Scientist: The target is an RteC family protein from Bacteroidales, and the binder is a nanobody, numbered sequentially rather than by an antibody scheme.

Target: MHLIDETIELIKTEVRIVNLRIKYPEQFQQHANKLFLSPLHLADKTSLINIMEIVSGLFLSKRIIYQNEKPVHLTDLGKAFEWLFNIKLGDYHQKYMDVIKRKPAKLTEFLNELANLTRKEHENKGYR

Starting binder: QVQLQESGGGLVQAGGSLRLSCAASGRTDNILAMGWFRQAPGKEREFVAAIQLSVGNTNYADSVKGRFTISRDNAKNTVYLQMNSLKPEDTAVYYCAALRLISSSRYRSYWGQGTQVTVSS

This is the structural model for those sequences.
């Protein structure tokens, strides 16, 4: 009888601890924000292949470098973008190949969209 | 959707060491960060350590800096907490936590069941 009562009290304590966890579902997010998560996010339904198109172009440009001036590896560039937008890109090499294999009409579709937006803003502001 | 399994807790004398592990399974896509919290009896849960999984940035509560080290193995979806120079004040249930992005700017926290660490004098 006394051992059963002690077991019941331990179970009640464990249930209360679980309920406290449920009550504070955002605790880790508050501490993760202190831990230098980027404040930037992608809008809902943004295609990650568009992001990978940008990553692939920067990788191919060789303009992103380490302090020793060597071009960055694709994986480190991918990790930087994952941090920047709070996303997961998955297998960087496979995703890079997914971009490179695209048909010409799609190959640089997002990069071309960005270029057109820039030209339109230039014109809207009255520059020539 | 995300299951977290802690291991490595136990009883240790003051000054000793333990290594905790936390393996994530289930919907592990978009887990951005993992970490450890602890709760002593009668006290509120407090932050211990966390790691950002892509770039590997870490942070520690002041009370554990220099004694505890968090690390990750992304291939295994696992994080570790190496606890050195343990003190009786470190006695608590240690909970693994994961932060998953579920939409453009919404996060969900997932918690393990906890593992007991007891540090005797």
């Amino acid at each position: 009888m006394h051992l059963i009562d002690e077991t019941i009290e331990l179970i009640k304590t464990e249930v209360r601890i679980v309920n406290l966890r449920i009550k504070y579902p955002e605790q880790f997010q508050q501490h993760a924000n202190k831990l230098f998560l980027s404040p930037l996010h992608l809008a809902d339904k943004t295609s990650l292949i568009n992001i990978m198109e940008i990553v692939s172009g920067l990788f191919l440009s060789k303009r992103i470098i380490y302090q020793n001036e060597k071009p960055v590896h694709l994986t480190d560039l991918g990790k930087a973008f994952e941090w920047l937008f709070n996303i997961k890109l998955g297998d960087y090499h496979q995703k890079y190949m997914d971009v490179i294999k695209r048909k010409p009409a799609k190959l640089t579709e997002f990069l071309n969209e960005l270029a057109n937006l820039t030209r339109k803003e230039h014109e809207n502001k009255g520059y020539r | 959707q995300v299951q977290l399994q802690e291991s490595g807790g136990g009883l240790v004398q003051a000054g000793g060491s333990l290594r905790l592990s936390c393996a994530a399974s289930g919907r592990t896509d978009n887990i951005l960060a993992m970490g450890w919290f602890r709760q002593a009896p009668g006290k509120e849960r407090e932050f211990v350590a966390a790691i950002q999984l892509s770039v590997g940035n870490t942070n520690y509560a002041d009370s554990v800096k220099g004694r505890f080290t968090i690390s990750r193995d992304n291939a295994k979806n696992t994080v570790y907490l190496q606890m050195n120079s343990l003190k009786p004040e470190d006695t608590a249930v240690y909970y693994c936590a994961a932060l998953r992005l579920i939409s453009s700017s919404r996060y969900r926290s997932y918690w393990g069941q906890g593992t007991q660490v007891t540090v005797s004098s």

Where do they meet?

Colleague: On a patch of helices and loops, with hydrophobic target residues Phe28, Phe36 and Trp83 and polar His41, Asp44 and Glu82. All structures and binding effects here are computed estimates, untested by experiment.

Scientist: The first trial makes substitutions G35I, L53W and T58Y. Does it at least match the parent, our best design so far?

Colleague: No, it is predicted to fall short. Binder Gly35 and Leu53 only graze target Phe28 and Lys88, respectively, and Thr58 has no steady partner. The larger side chains may not fit, but the variant cannot be placed reliably.

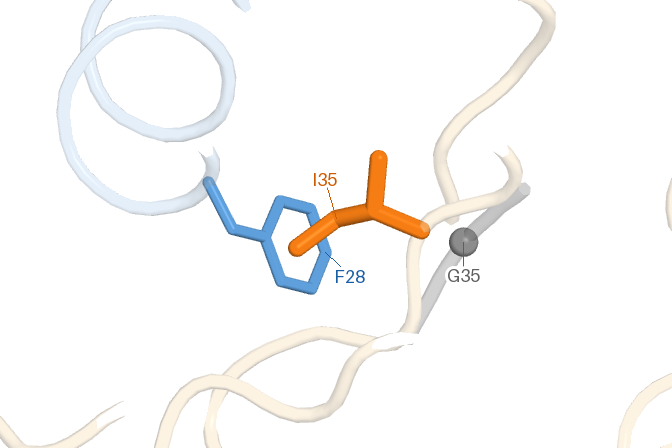
G35I overlaid on the parent's pose near target Phe28, with the old residue gray, the new orange and the target blue. Only one of the repeated predictions is pictured each time, with dashes for its possible hydrogen bonds; a bond that most other predictions lack is treated as absent in the text.

Scientist: How do N57Y and A98F affect the thermodynamic favourability of binding?

Colleague: It is predicted to stay about level, so the parent stands. Binder position 57 trades a faint contact with target Phe36 for packing against Trp83, while binder Phe98 finds no steady partner.

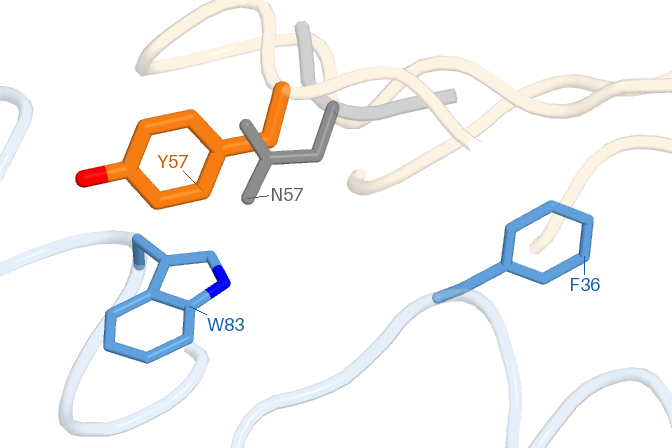
N57Y with target Phe36 and Trp83.

Scientist: Do S104G, Y107R and S109G make a better binder?

Colleague: No, a poorer one, by prediction. The parent's Ser104, Tyr107 and Ser109, all in CDR3, hydrogen-bond to target Asp44, His41 and the Pro25 backbone, respectively. The new pose is uncertain, but losing their hydroxyls and the tyrosine ring plausibly loosens the loop.

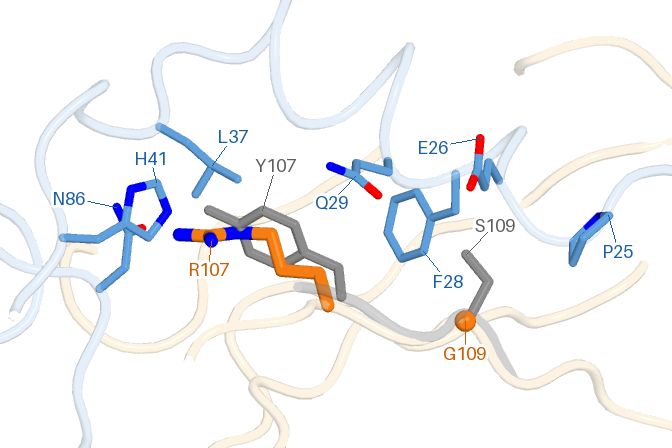
Y107R and S109G overlaid on the parent's pose near target Pro25, Gln29, Leu37 and His41.

Scientist: After A33W and S105L, does it bind more or less avidly?

Colleague: Far less avidly, the prediction suggests. Binder Ala33 lies near target Phe28, and binder Ser105 rests against target His41. Tryptophan may crowd the interface, though no dependable pose confirms this.

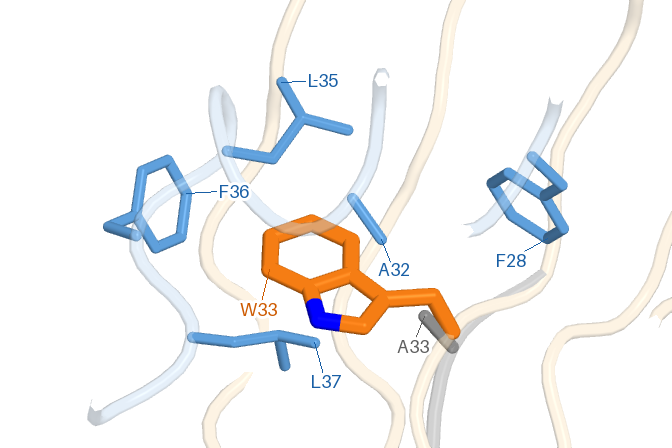
A33W overlaid on the parent's pose near target Phe28 and Phe36.

Scientist: Does a variant with N30S, S104P and S109V hold its own?

Colleague: No, it is predicted to fall far short, and its placement is unclear. In the parent, Asn30 leans on target Lys88, and the serines bond to target Asp44 and Pro25. Proline lacks both a hydroxyl and a backbone NH, and valine's side chain cannot hydrogen-bond, so lost polar contacts are a likely cause.

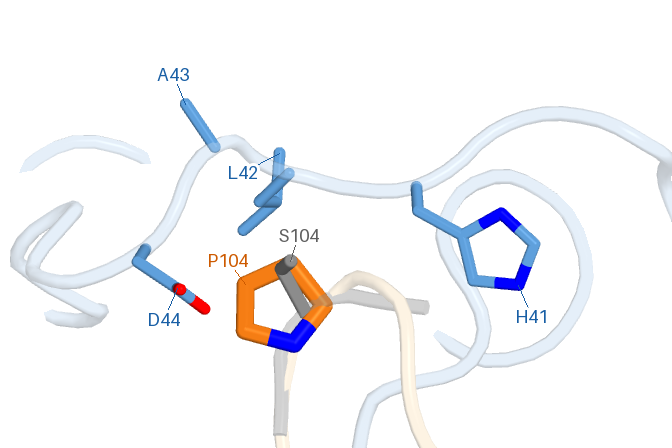
S104P overlaid on the parent's pose near target His41 and Asp44.

Scientist: What do A33V and Q52R do to the favourability of binding?

Colleague: It goes up in the prediction, and this becomes the parent. Binder Val33 packs against target Phe28 and Phe36, where alanine hardly reaches Phe28. Binder Arg52 replaces glutamine's packing against target Phe36 and Trp83 with hydrogen bonds to the Phe36 and Glu82 backbones. Modest hydrophobic bulk and a longer donor may both help, as may a new salt bridge from binder Glu44 to target Lys23.

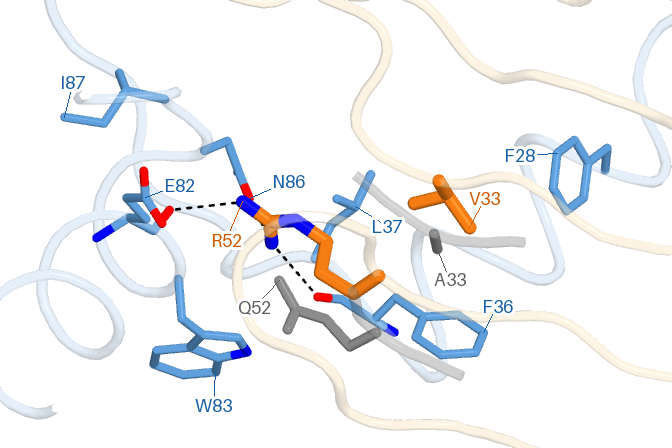
Q52R and A33V with target Phe28, Phe36, Glu82 and Trp83.

Scientist: Is the version with N30S, Y107L and S109T the better binder?

Colleague: No, it is predicted to be poorer. Binder Asn30 and Ser109 make only glancing contacts in this parent, whereas Tyr107 packs against target Gln29, Leu37 and His41 and bonds to His41. That makes the lost tyrosine the main suspect, although the variant has no trustworthy pose.

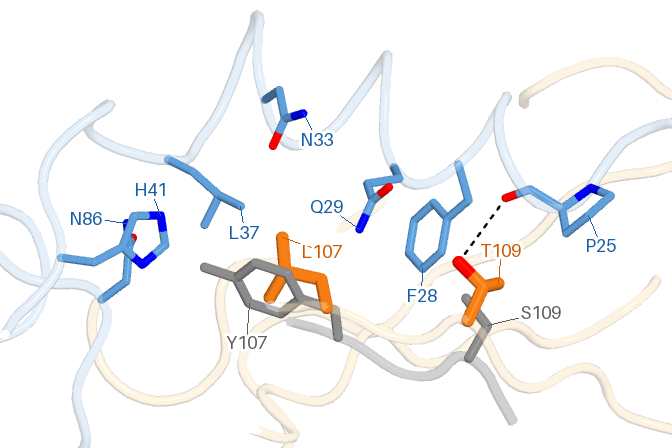
Y107L and S109T with target Phe28, Gln29, Leu37 and His41.

Scientist: Is binding more or less avid with N59Y and S109T?

Colleague: More avid, as modelled, and both carry forward. The pose shifts, with binder Tyr59 lying against target Arg16, Val18 and Phe36, where asparagine meets Leu35 and Phe36. Binder Thr109 packs against target Phe28, which serine only brushes. Framework Phe37 gains target Leu20 and Ile22, while the salt bridge to Lys23 goes. The broad tyrosine ring may help seat the binder along the target's strand.

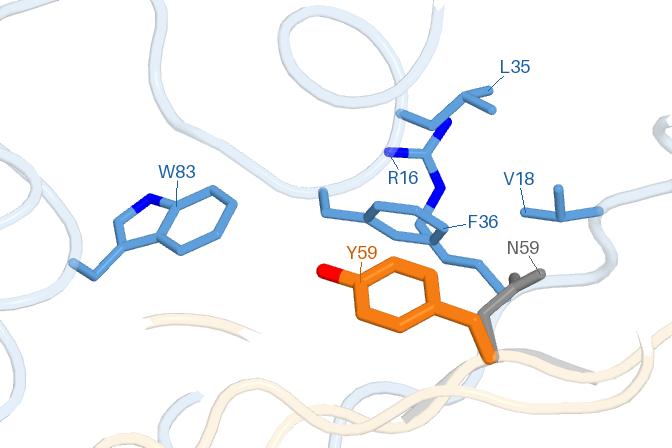
N59Y, with the old binder overlaid on the new pose, near target Arg16, Val18 and Phe36.

Scientist: Do S54T, L101R and R106K clear the bar this parent sets?

Colleague: Yes, they are predicted to surpass it, and all are kept. Binder Thr54 preserves serine's hydrogen bond to target Glu82. Binder Arg101 bonds to the backbone of target Asn86, which leucine scarcely reaches, and binder Tyr107 gains packing there too. Binder position 106 has no steady contact either way, so the gain may centre on target Asn86.

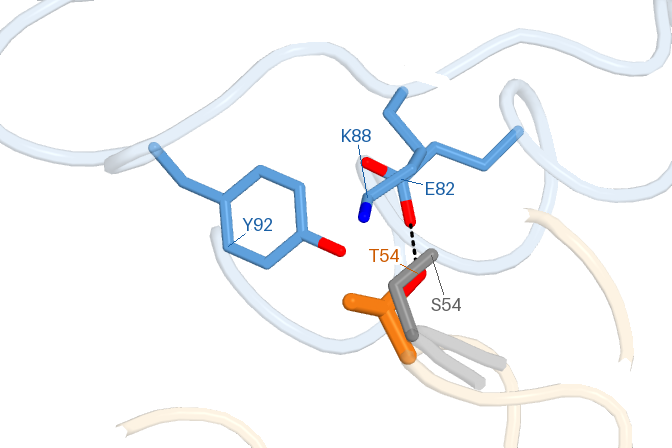
S54T with target Glu82, Lys88 and Tyr92.

Scientist: How does the favourability of binding respond to T58Y and Y107D?

Colleague: It is predicted to drop sharply. Binder Thr58 pairs backbones with target Glu14 and Arg16. Binder Tyr107 packs across target Asn33, Leu37, His41 and Asn86, bonding to the last two. Short, charged aspartate probably cannot cover that surface, but with the pose unresolved, either substitution could contribute.

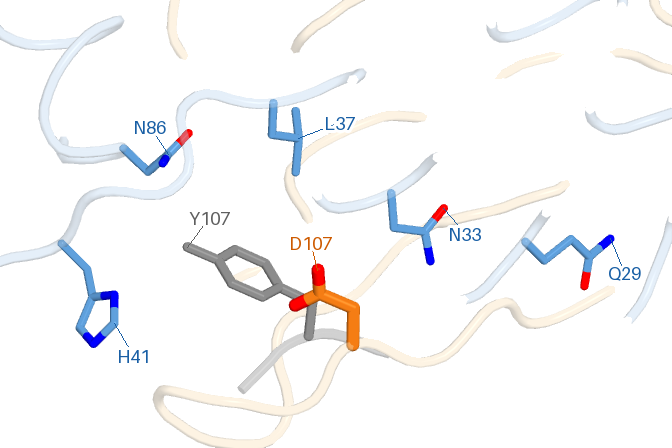
Y107D with target Asn33, Leu37, His41 and Asn86.

Scientist: Would D29E and I31W give a better binder?

Colleague: No, a far poorer one is predicted. Binder Ile31 makes a backbone hydrogen bond to target Lys88, which Trp31 merely skims, as does either acid at binder position 29. Tryptophan may displace the CDR1 backbone, though the contacts hardly explain so large a loss.

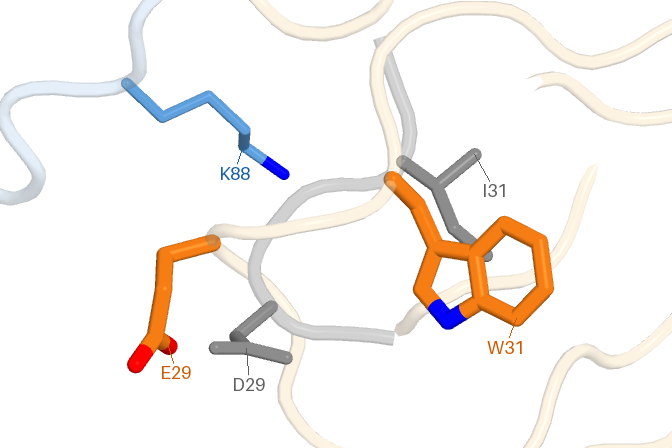
I31W and D29E with target Lys88.

Scientist: After N57D and Y107A, is binding tighter or looser?

Colleague: Much looser, by prediction, with no reliable pose. Binder Asn57 bonds to the backbone of target Glu14, and aspartate would bring negative charge near that glutamate. Alanine meanwhile removes the ring and hydroxyl of binder Tyr107. Both could hurt.

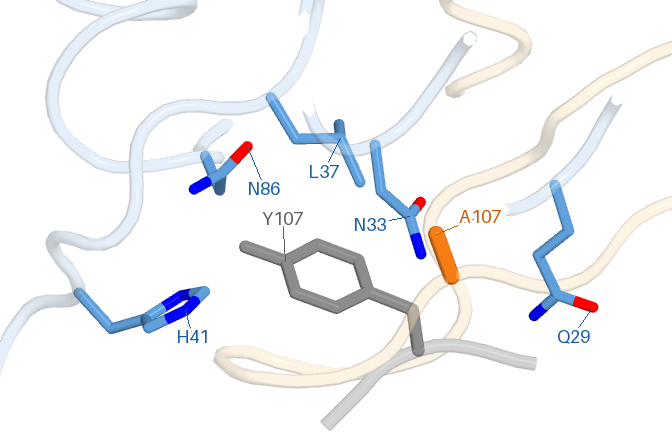
Y107A with target Leu37, His41 and Asn86.

Scientist: Is S103H with Y107L at least as good as the parent?

Colleague: No, it is computed to fall short. Binder His103 bonds to and packs against target Asp44, which serine only grazes. Binder Leu107 keeps the backbone bond to target Gln29 and the Leu37 packing, but loses Asn33, His41 and Asn86. The histidine's gain apparently cannot offset those losses.

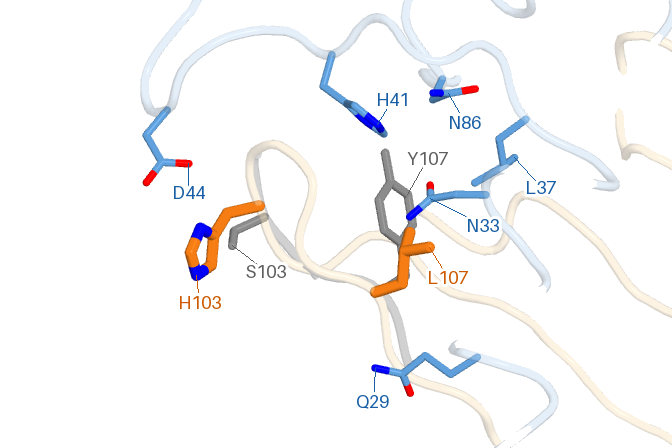
Y107L and S103H with target Leu37, His41, Asp44 and Asn86.

Scientist: Do R52L, V55Y and N57Y make binding more or less favourable?

Colleague: Far less, in the prediction. Leucine cannot reproduce binder Arg52's bonds to the target backbone, and tyrosine may overfill the space binder Val55 occupies against target Glu82 and Trp83. Binder Asn57's bond to target Glu14 is also at risk, although N57Y appears tolerated in the starting pose. Without a dependable pose, these remain guesses.

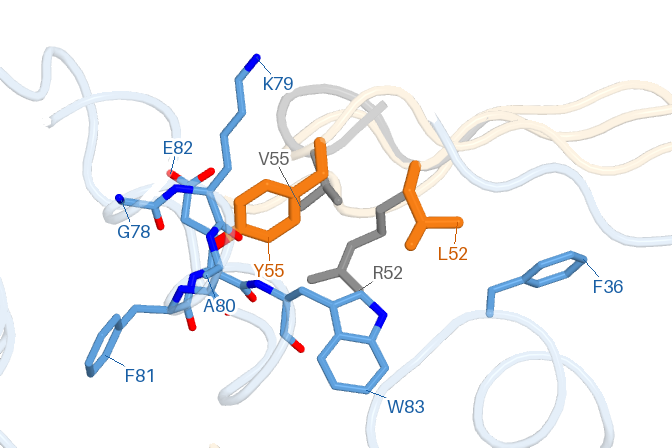
V55Y and R52L overlaid on the parent's pose near target Phe36, Glu82 and Trp83.

Scientist: Is the Y59N and Y107L version a better binder than the parent?

Colleague: No, it is expected to be much poorer. The pose shifts, and binder Asn59 leaves target Arg16 and Val18 for Leu35, keeping Phe36. Binder Leu107 retains only faint contacts, and framework Phe37 loses target Leu20 and Ile22. Removing both rings seems to unseat both regions.

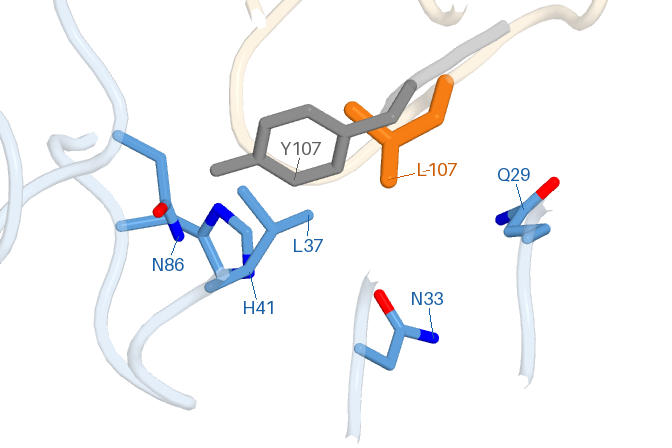
Y107L with target Gln29, Asn33, Leu37 and His41.

Scientist: And after Y59N and T109S, does it bind more or less avidly?

Colleague: Far less avidly, as modelled. The pose shifts again, with binder Asn59 losing target Arg16 and Val18. Binder Ser109 gives up threonine's packing against target Phe28 and Gln29 and its backbone bond to Gln29. This reversal supports the binder's Tyr59 and Thr109 as a pair, without separating them.

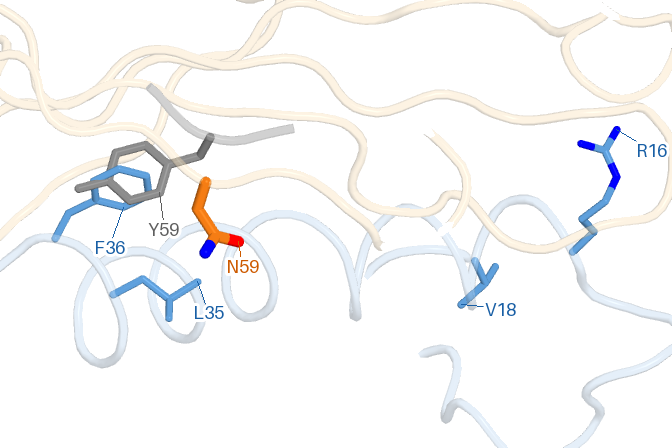
Y59N with target Arg16, Val18, Leu35 and Phe36.

Scientist: Which design is best overall?

Colleague: The one carrying A33V, Q52R, S54T, N59Y, L101R, R106K and S109T. It is predicted to bind far better than the start, with moderate confidence in its interface.

Final binder: QVQLQESGGGLVQAGGSLRLSCAASGRTDNILVMGWFRQAPGKEREFVAAIRLTVGNTYYADSVKGRFTISRDNAKNTVYLQMNSLKPEDTAVYYCAALRRISSSKYRTYWGQGTQVTVSS

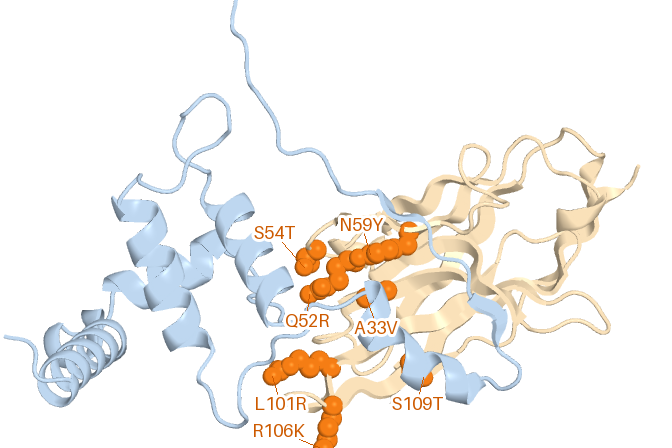
The final complex, with the target pale blue, the binder pale orange and side chains that differ from the start as orange spheres.

Scientist: What does this target want from a binder?

Colleague: The predictions favour aromatic rings at binder positions 59 and 107, with Tyr59 against target Arg16, Val18 and Phe36, and Tyr107 combining packing with hydrogen bonds at target His41 and Asn86. Compact binder Val33 and Thr109 suit target Phe36 and Phe28. Long donors, binder Arg52 and Arg101, reach the target's backbone, while small hydroxyl residues at 54 and 104 meet target Glu82 and Asp44. Binder Arg45, Phe47, Thr58 and Tyr60 pair backbones with the target between Glu14 and Ile22.

The predictions disfavour variants that remove either tyrosine, strip the hydroxyl from binder position 104, or put bulky residues at 31, 33, 35 or 55. Because the substitutions come in groups, each preference at a single position remains an inference.